The starting design is a nanobody that lies across a strand and a helix of its target, an N-acetyltransferase domain-containing protein from Deinococcus. Every structure and binding verdict here comes from computation, not experiment.

Target: MYVGFLASTQGGEVVAGAGLLVLEWGPSRGDPQPYRARVVNIWTHPDWRRQGLAREGVLACLDAARQRGVTRLSLGTTAAAQGLYASLGFRGSATEMTLVL

Starting nanobody: EVQLVESGGGLVQAGGSLRLSCAASGSIFSIARLGWYRQAPGKQRVVVASINAGNIMLYSNSVKGRFTISRDNAKNTVYLQMNSLKPEDTAVYYCWLKPTRDLRYWGQGTQVTVSS

A model of the two together, with the target as the first chain:
């Protein structure tokens, strides 16, 4: 399930976006609720950066996740965005592995 | 303490329009982020729209193009103009005001019912 958010100016220009994927993960040890979520598609038009738009988009995603009873979220981050996500309570992990096929 | 008073809900036929208003007490309105959530019967409360102090408007994709959020700082009021209403828009609509990251005030909600 995808939940999307778009930010626009009064003139109607779309200048930022955010998305939440809600995944049926199944119950896990220590977390019986079956859903997890991933924050995706966080972007801000370059001319509109530094106005808190990415933060607002991520907060909307967190609200959407909480309202669905999701207790665990993830995202991928750039180095430039780590401070934003840390300020929202995200913590890095050394245990995630990836594979390109 | 901030009080939020919603108005403008009601019964409307599909394709119709409603305008919700939410008047806030206190002096913190102009610096706050404002928004609307809705809760359909038996469903989770979900984000509809928000507007920051700089008038950047964020919409859920489900309402973009149909709903318009606006704010009037002189009247301490946030609005939701709802056009092209569908039966799936039936919900209790809650105004909220967020002056800081950690604090959010809620209205008591106003019922919107869209009949087919």
């Amino acid at each position: 399930m995808y939940v999307g958010f778009l930010a626009s100016t009064q003139g109607g220009e779309v200048v930022a976006g955010a998305g939440l994927l809600v995944l049926e993960w199944g119950p896990s040890r220590g977390d019986p609720q079956p859903y997890r979520a991933r924050v995706v598609n966080i972007w801000t038009h370059p001319d509109w950066r530094r106005q808190g738009l990415a933060r607002e988009g991520v907060l909307a995603c967190l609200d959407a996740a909480r309202q669905r009873g999701v207790t665990r979220l993830s995202l991928g981050t750039t180095a430039a965005a780590q401070g934003l996500y840390a300020s929202l309570g995200f913590r890095g992990s050394a245990t995630e592995m990836t594979l390109v096929l | 303490e901030v009080q939020l008073v919603e108005s403008g809900g009601g019964l409307v036929q599909a394709g119709g329009s409603l305008r919700l208003s939410c008047a806030a007490s206190g002096s913190i309105f102009s610096i706050a982020r404002l928004g609307w959530y809705r809760q359909a019967p038996g469903k989770q409360r979900v984000v509809v729209a928000s507007i920051n102090a700089g008038n950047i408007m964020l919409y859920s994709n489900s309402v973009k193009g149909r709903f318009t959020i606006s704010r009037d700082n002189a009247k301490n009021t946030v609005y939701l103009q709802m056009n092209s209403l569908k039966p799936e828009d039936t919900a209790v609509y809650y105004c909220w005001l967020k002056p800081t990251r950690d604090l959010r005030y809620w209205g008591q909600g106003t019922q919107v019912t869209v009949s087919s």

Residues are numbered sequentially along each chain, not by an antibody scheme. The nanobody's M57, Y59 and N61, in and just after CDR2, form backbone hydrogen bonds with S8, L6 and G4 of the target strand. Its framework residue Y37 and CDR3 residue R104 both reach D63 on the target helix. Each mutant below carries substitutions in the nanobody and is compared with the template, the best design up to that point.

Q: Is it correct to say that Y59->F outperforms the template in predicted binding?

A: No, performance is on par. This CDR2 position hydrogen-bonds to target L6 through its backbone. Phenylalanine keeps that bond, so the tyrosine hydroxyl appears dispensable.

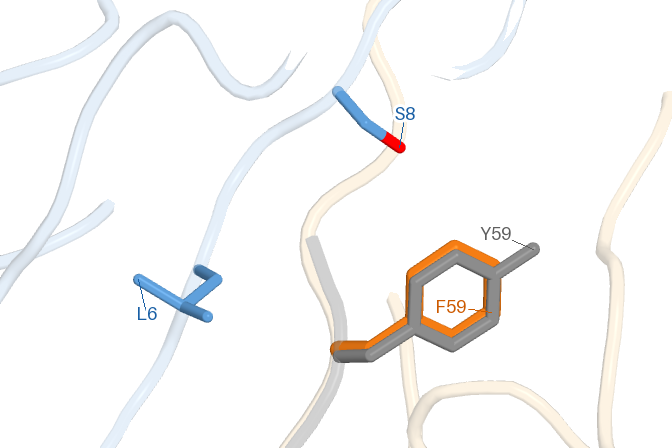
Y59->F near target L6 and S8, with the old side chain in gray, the new one in orange and target residues in blue. In every panel, a dashed line is a polar contact in that particular model; the text goes by what most predictions agree on, which may be fewer bonds.

Q: True or false: L58->K changes predicted binding very little.

A: False, it deteriorates sharply. L58, in CDR2, rests against F5 and A7 of the target strand, and the lysine mutant has no reliable docking position. Burying a charge against these nonpolar side chains is probably costly.

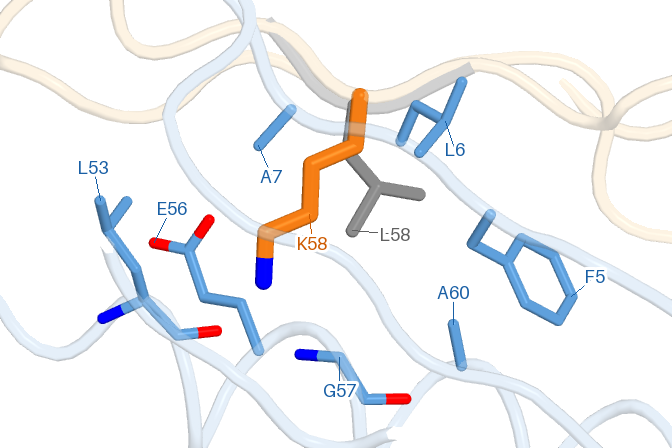
L58->K overlaid on the template's pose, with target F5, A7, E56 and A60.

Q: Are R33->G and Y59->V, taken together, predicted to enhance affinity, reduce it or leave it alone?

A: They leave it about the same. R33, in CDR1, leans on target E56, while glycine makes no lasting contact. V59 keeps the backbone bond to target L6. Neither original side chain looks essential, although paired effects could offset each other.

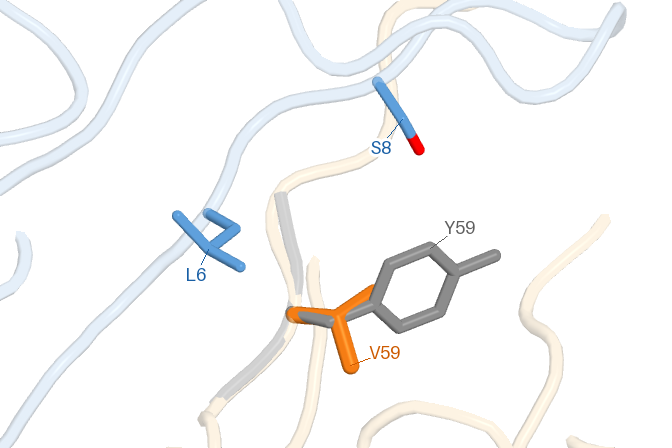
Y59->V beside target L6 and S8.

Q: Is L58->E expected to bind better than the template?

A: No, it underperforms badly. With glutamate replacing the leucine on target F5 and A7, the complex cannot be modelled with confidence. Both signs of charge fare poorly, which suggests that the patch needs a nonpolar partner.

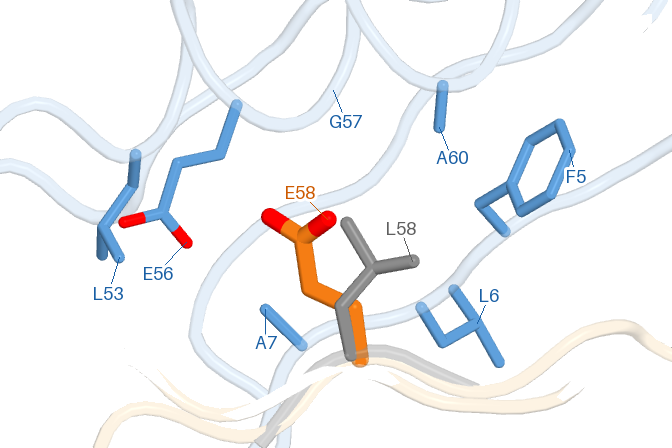
L58->E overlaid on the template's pose, with target F5, A7, E56 and A60.

Q: True or false: R101->Q makes little difference to modelled binding.

A: True. R101, in CDR3, lies against target R55, bringing positive charges close together. Glutamine removes that pairing and touches target L59 instead. Elsewhere, the nanobody's R33 and K98 gain salt bridges to target D63, and its L58 reaches target A60. Against that, its R33, N55 and I56 lose contact with target E56, Q10 and T9, respectively. The gains and losses may simply cancel.

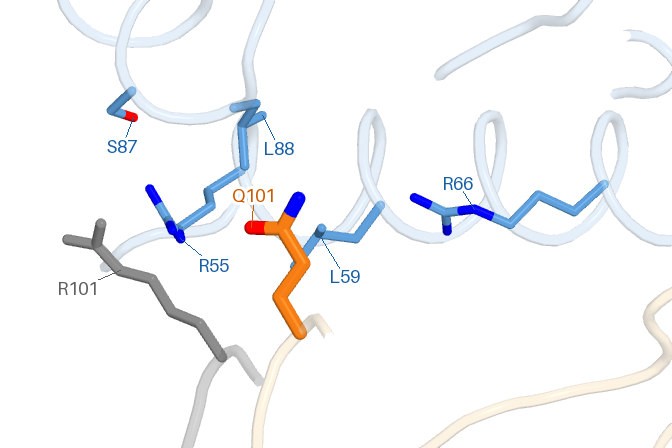
R101->Q among target R55, L59, R66 and L88.

Q: How would you categorise L58->Q: enhancing, reducing or neutral for predicted affinity?

A: Strongly reducing. Leucine's packing on target F5 and A7 gives way to an uncertain placement of the nanobody. Glutamine is uncharged, so polarity alone may be enough to spoil this contact.

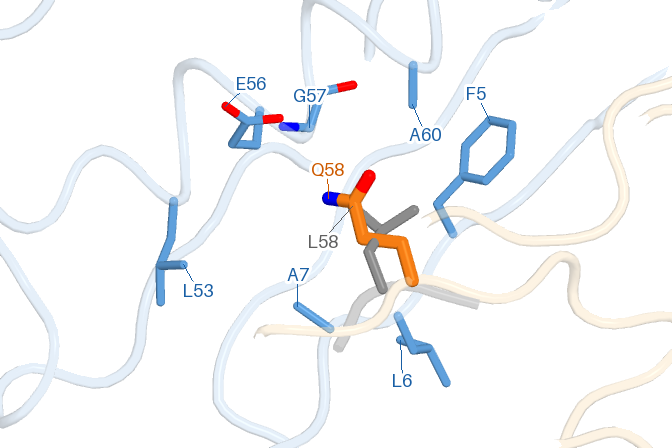
L58->Q with target F5, A7, E56 and A60.

Q: Is it correct that I56->Y beats the template in computed binding?

A: No, it falls far behind. I56, in CDR2, nestles against target T9, W48 and L53, and the tyrosine mutant finds no dependable fit. A large, rigid ring may not suit the space that a compact isoleucine occupies.

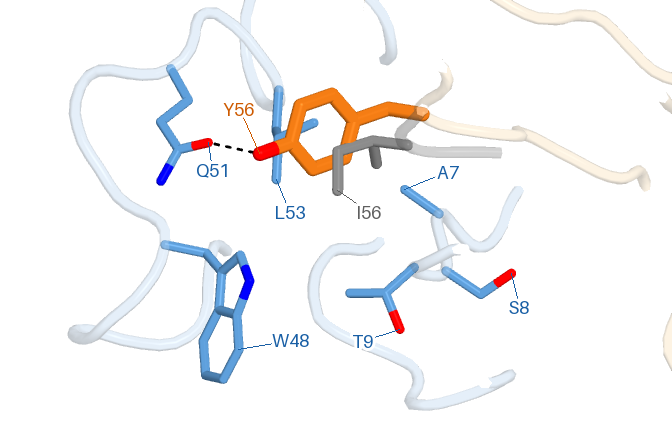
I56->Y near target T9, W48 and L53.

Q: True or false: N52->I leaves predicted binding nearly unchanged.

A: True. This CDR2 position touches E56 on the target helix with either asparagine or isoleucine. The side chains are similar in size, and their difference in polarity seems to matter little here.

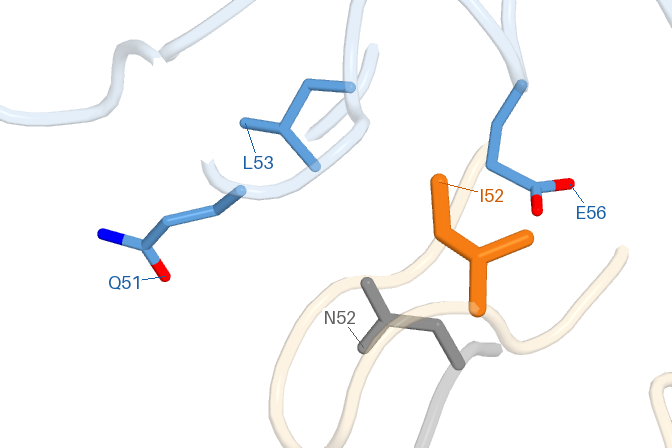
N52->I beside target Q51, L53 and E56.

Q: Is L58->N affinity-enhancing, affinity-reducing or affinity-neutral in the model?

A: Affinity-reducing, by a wide margin. Asparagine is roughly leucine's shape, yet the mutant has no convincing arrangement on the target. That points to the polar amide, more than to bulk, as a poor match for target F5 and A7.

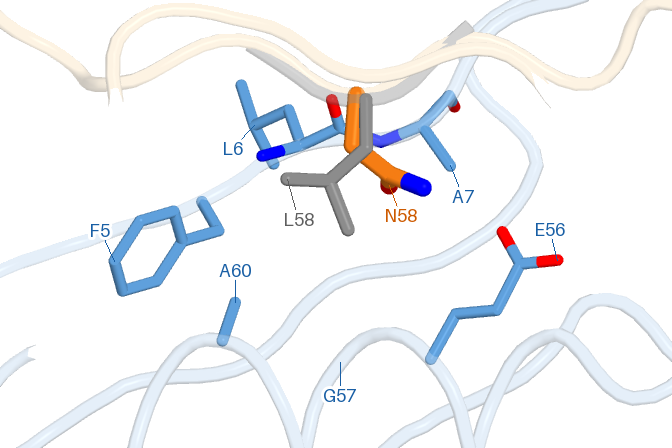
L58->N overlaid on the template's pose, with target F5, A7, E56 and A60.

Q: Does I56->F outperform the template in predicted binding?

A: No, it underperforms, though less severely than tyrosine. Isoleucine's fit against target T9, W48 and L53 is again replaced by an unreliable pose. Phenylalanine is thoroughly hydrophobic, so shape probably matters here as well as greasiness.

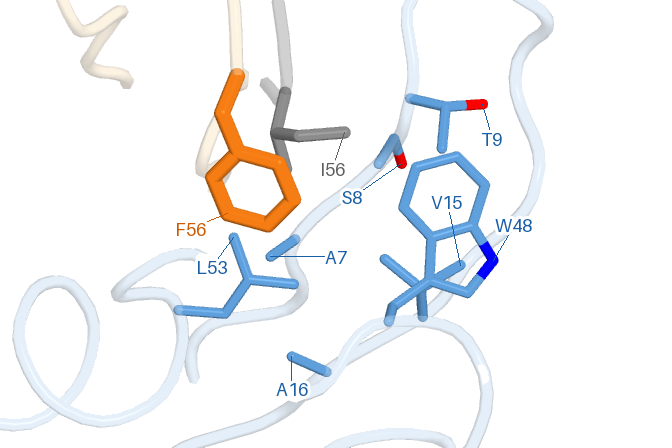
I56->F near target T9, W48 and L53.

Q: True or false: N55->T has little effect on computed binding.

A: False, it deteriorates. N55, in CDR2, touches Q10 in a target loop, and the threonine mutant cannot be placed with confidence. That modest contact does not readily explain the drop. Asparagine accommodates tight turns better than branched threonine, so the shape of CDR2 may be involved.

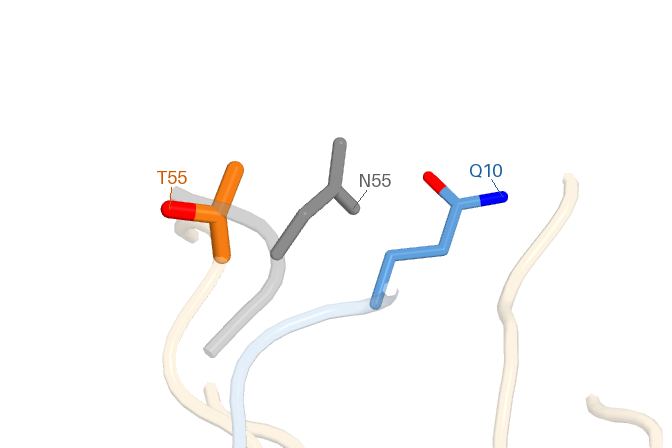
N55->T next to target Q10.

Q: Categorise Y59->G: does predicted affinity rise, fall or hold?

A: It holds. Even with the side chain gone, the backbone bond to target L6 survives. This is the clearest sign that the position contributes mainly through its backbone.

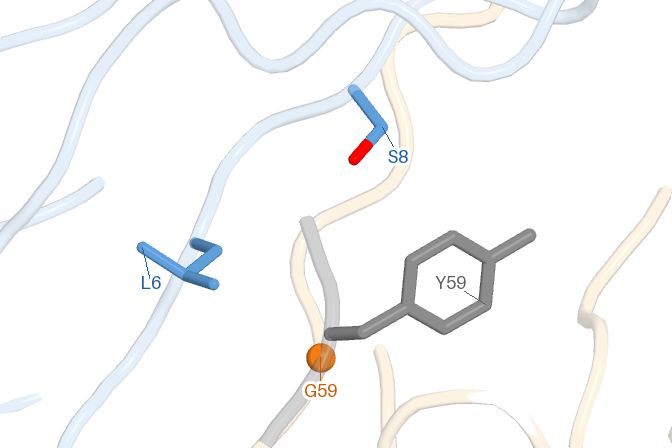
Y59->G beside target L6 and S8.

Q: Is it correct to expect tighter binding from I56->G combined with R104->V?

A: No, the predicted binding is much weaker, and the pose is uncertain. Glycine removes the side chain that meets target T9, W48 and L53, while valine cannot form the salt bridge that R104 makes with target D63. Either loss could be responsible, and this mutant does not separate them.

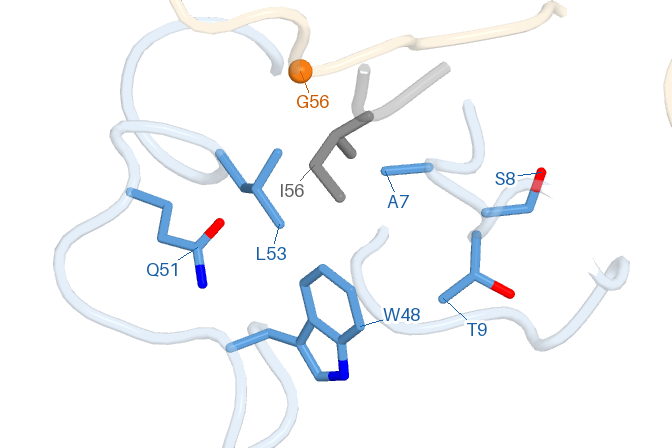
I56->G near target T9, W48 and L53.

Q: True or false: I28->T together with Y59->T changes predicted binding very little.

A: False, it improves, and this mutant becomes the template. Position 28, in CDR1, has no persistent target contact before or after, and T59 keeps the backbone bond to target L6. The nanobody's M57 shifts its packing from target Q10 to S8. These contacts do not explain the gain, and neither substitution can be credited alone.

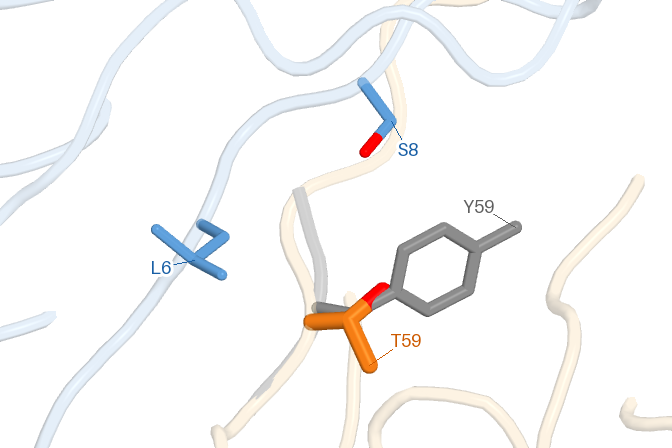
Y59->T beside target L6 and S8.

Q: Does L58->V count as enhancing, reducing or neutral for modelled affinity?

A: Enhancing, and it joins I28->T and Y59->T in the template. Valine keeps leucine's contacts with target F5 and A7 and also touches E56 and A60 on the helix. The nanobody's V47 now reaches target D63, its I56 trades target T9 for G52 and E56, and its M57 stops packing against target S8. A shorter side chain that is still nonpolar may let the nanobody settle closer to the helix.

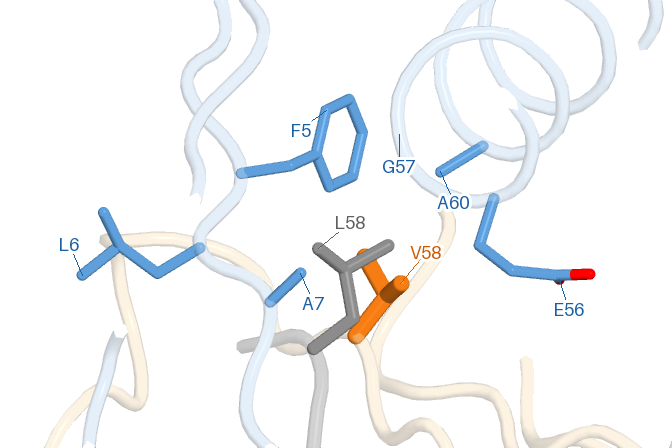
L58->V among target F5, A7, E56 and A60.

Q: Is it correct that N52->S outperforms the template in predicted binding?

A: No, the two are on par. In this template, N52 both touches target E56 and hydrogen-bonds to it. Serine keeps the contact without the bond, which therefore seems to add little.

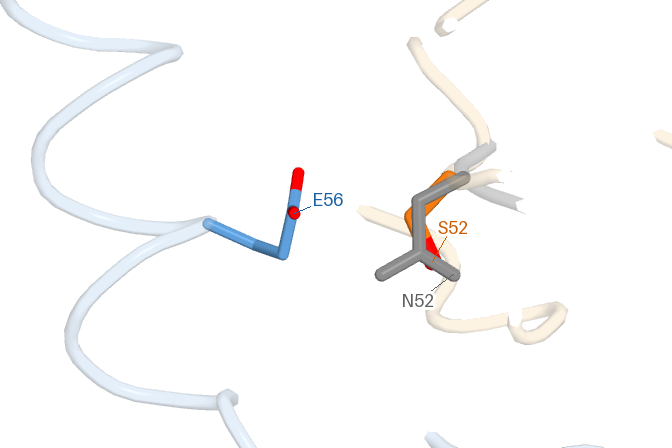
N52->S next to target E56.

Q: True or false: R101->A barely alters computed binding.

A: True. R101 now hydrogen-bonds to the backbone of target S87, whereas alanine has no regular contact. The nanobody's Y37 gains a hydrogen bond to target Q67, which may compensate. As with glutamine earlier, the arginine looks replaceable.

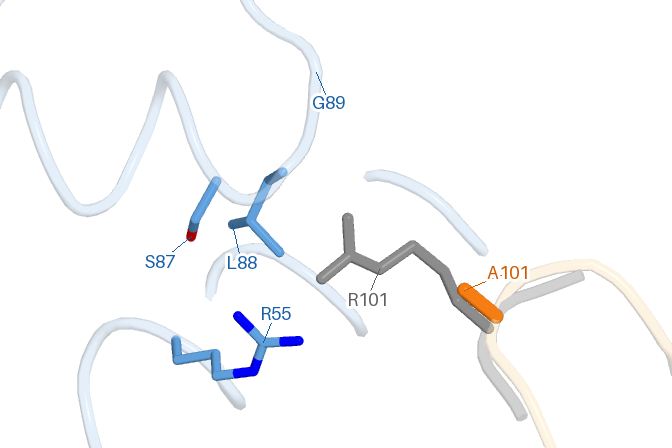
R101->A near target R55, S87 and L88.

Q: Where does I56->R fall for predicted affinity: enhancing, reducing or neutral?

A: Heavily reducing. I56 now sits against target G52 and E56, and although arginine could in principle pair with that glutamate, no trustworthy pose emerges. Like the aromatic rings, it may be too large for the spot, with the added cost of burying a charge.

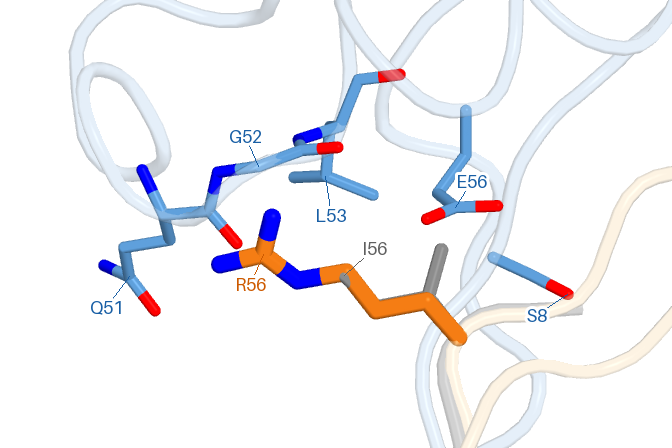
I56->R overlaid on the template's pose, with target G52, L53 and E56.

Q: Is it correct to say that K98->E outperforms the template in modelled binding?

A: Yes, and the substitution is kept. K98, in CDR3, forms a salt bridge with target D63 but also lies near the positive target R66. Glutamate makes no sustained contact of its own. The nanobody's Y37 now touches target D63 and hydrogen-bonds to both D63 and Q67, while its R101 loses the bond to target S87. Relief of the repulsion and a better-seated Y37 plausibly outweigh the lost salt bridge.

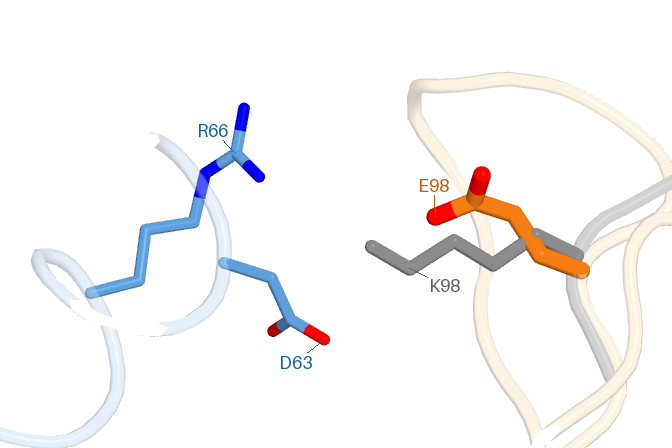
K98->E near target D63 and R66.

The best design overall carries I28->T, L58->V, Y59->T and K98->E. Its predicted binding is far better than that of the starting nanobody, and its interface is modelled with confidence.

Final nanobody: EVQLVESGGGLVQAGGSLRLSCAASGSTFSIARLGWYRQAPGKQRVVVASINAGNIMVTSNSVKGRFTISRDNAKNTVYLQMNSLKPEDTAVYYCWLEPTRDLRYWGQGTQVTVSS

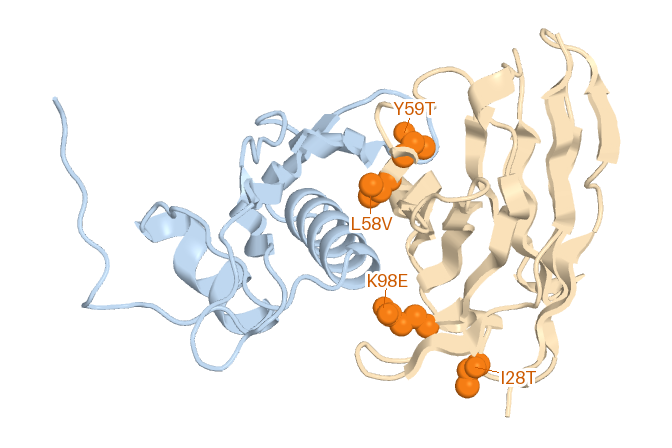
The final complex, with the target in pale blue, the nanobody in pale orange and the substituted side chains as orange spheres.

For this target, the predictions favor a binder that pairs its backbone with the strand at G4, L6 and S8, as nanobody positions 61, 59 and 57 do. Position 59 accepts side chains from glycine to aromatics. Its neighbor at 58 is far more selective: it needs a compact nonpolar residue against target F5 and A7, with valine preferred to leucine, and charges and amides are to be avoided. Nanobody position 56, beside target G52, L53 and E56, does best with isoleucine and poorly with aromatic rings or arginine. Position 55 prefers asparagine to threonine.

Along the helix, the favored design presents Y37 to target D63 and Q67, and forms salt bridges from R104 to target D63 and from R33 to target E56, though none of these residues is tested alone. Nanobody positions 52 and 101 tolerate the replacements tried. At position 98, the predictions favor glutamate over a lysine that sits near target R66, even at the price of a salt bridge.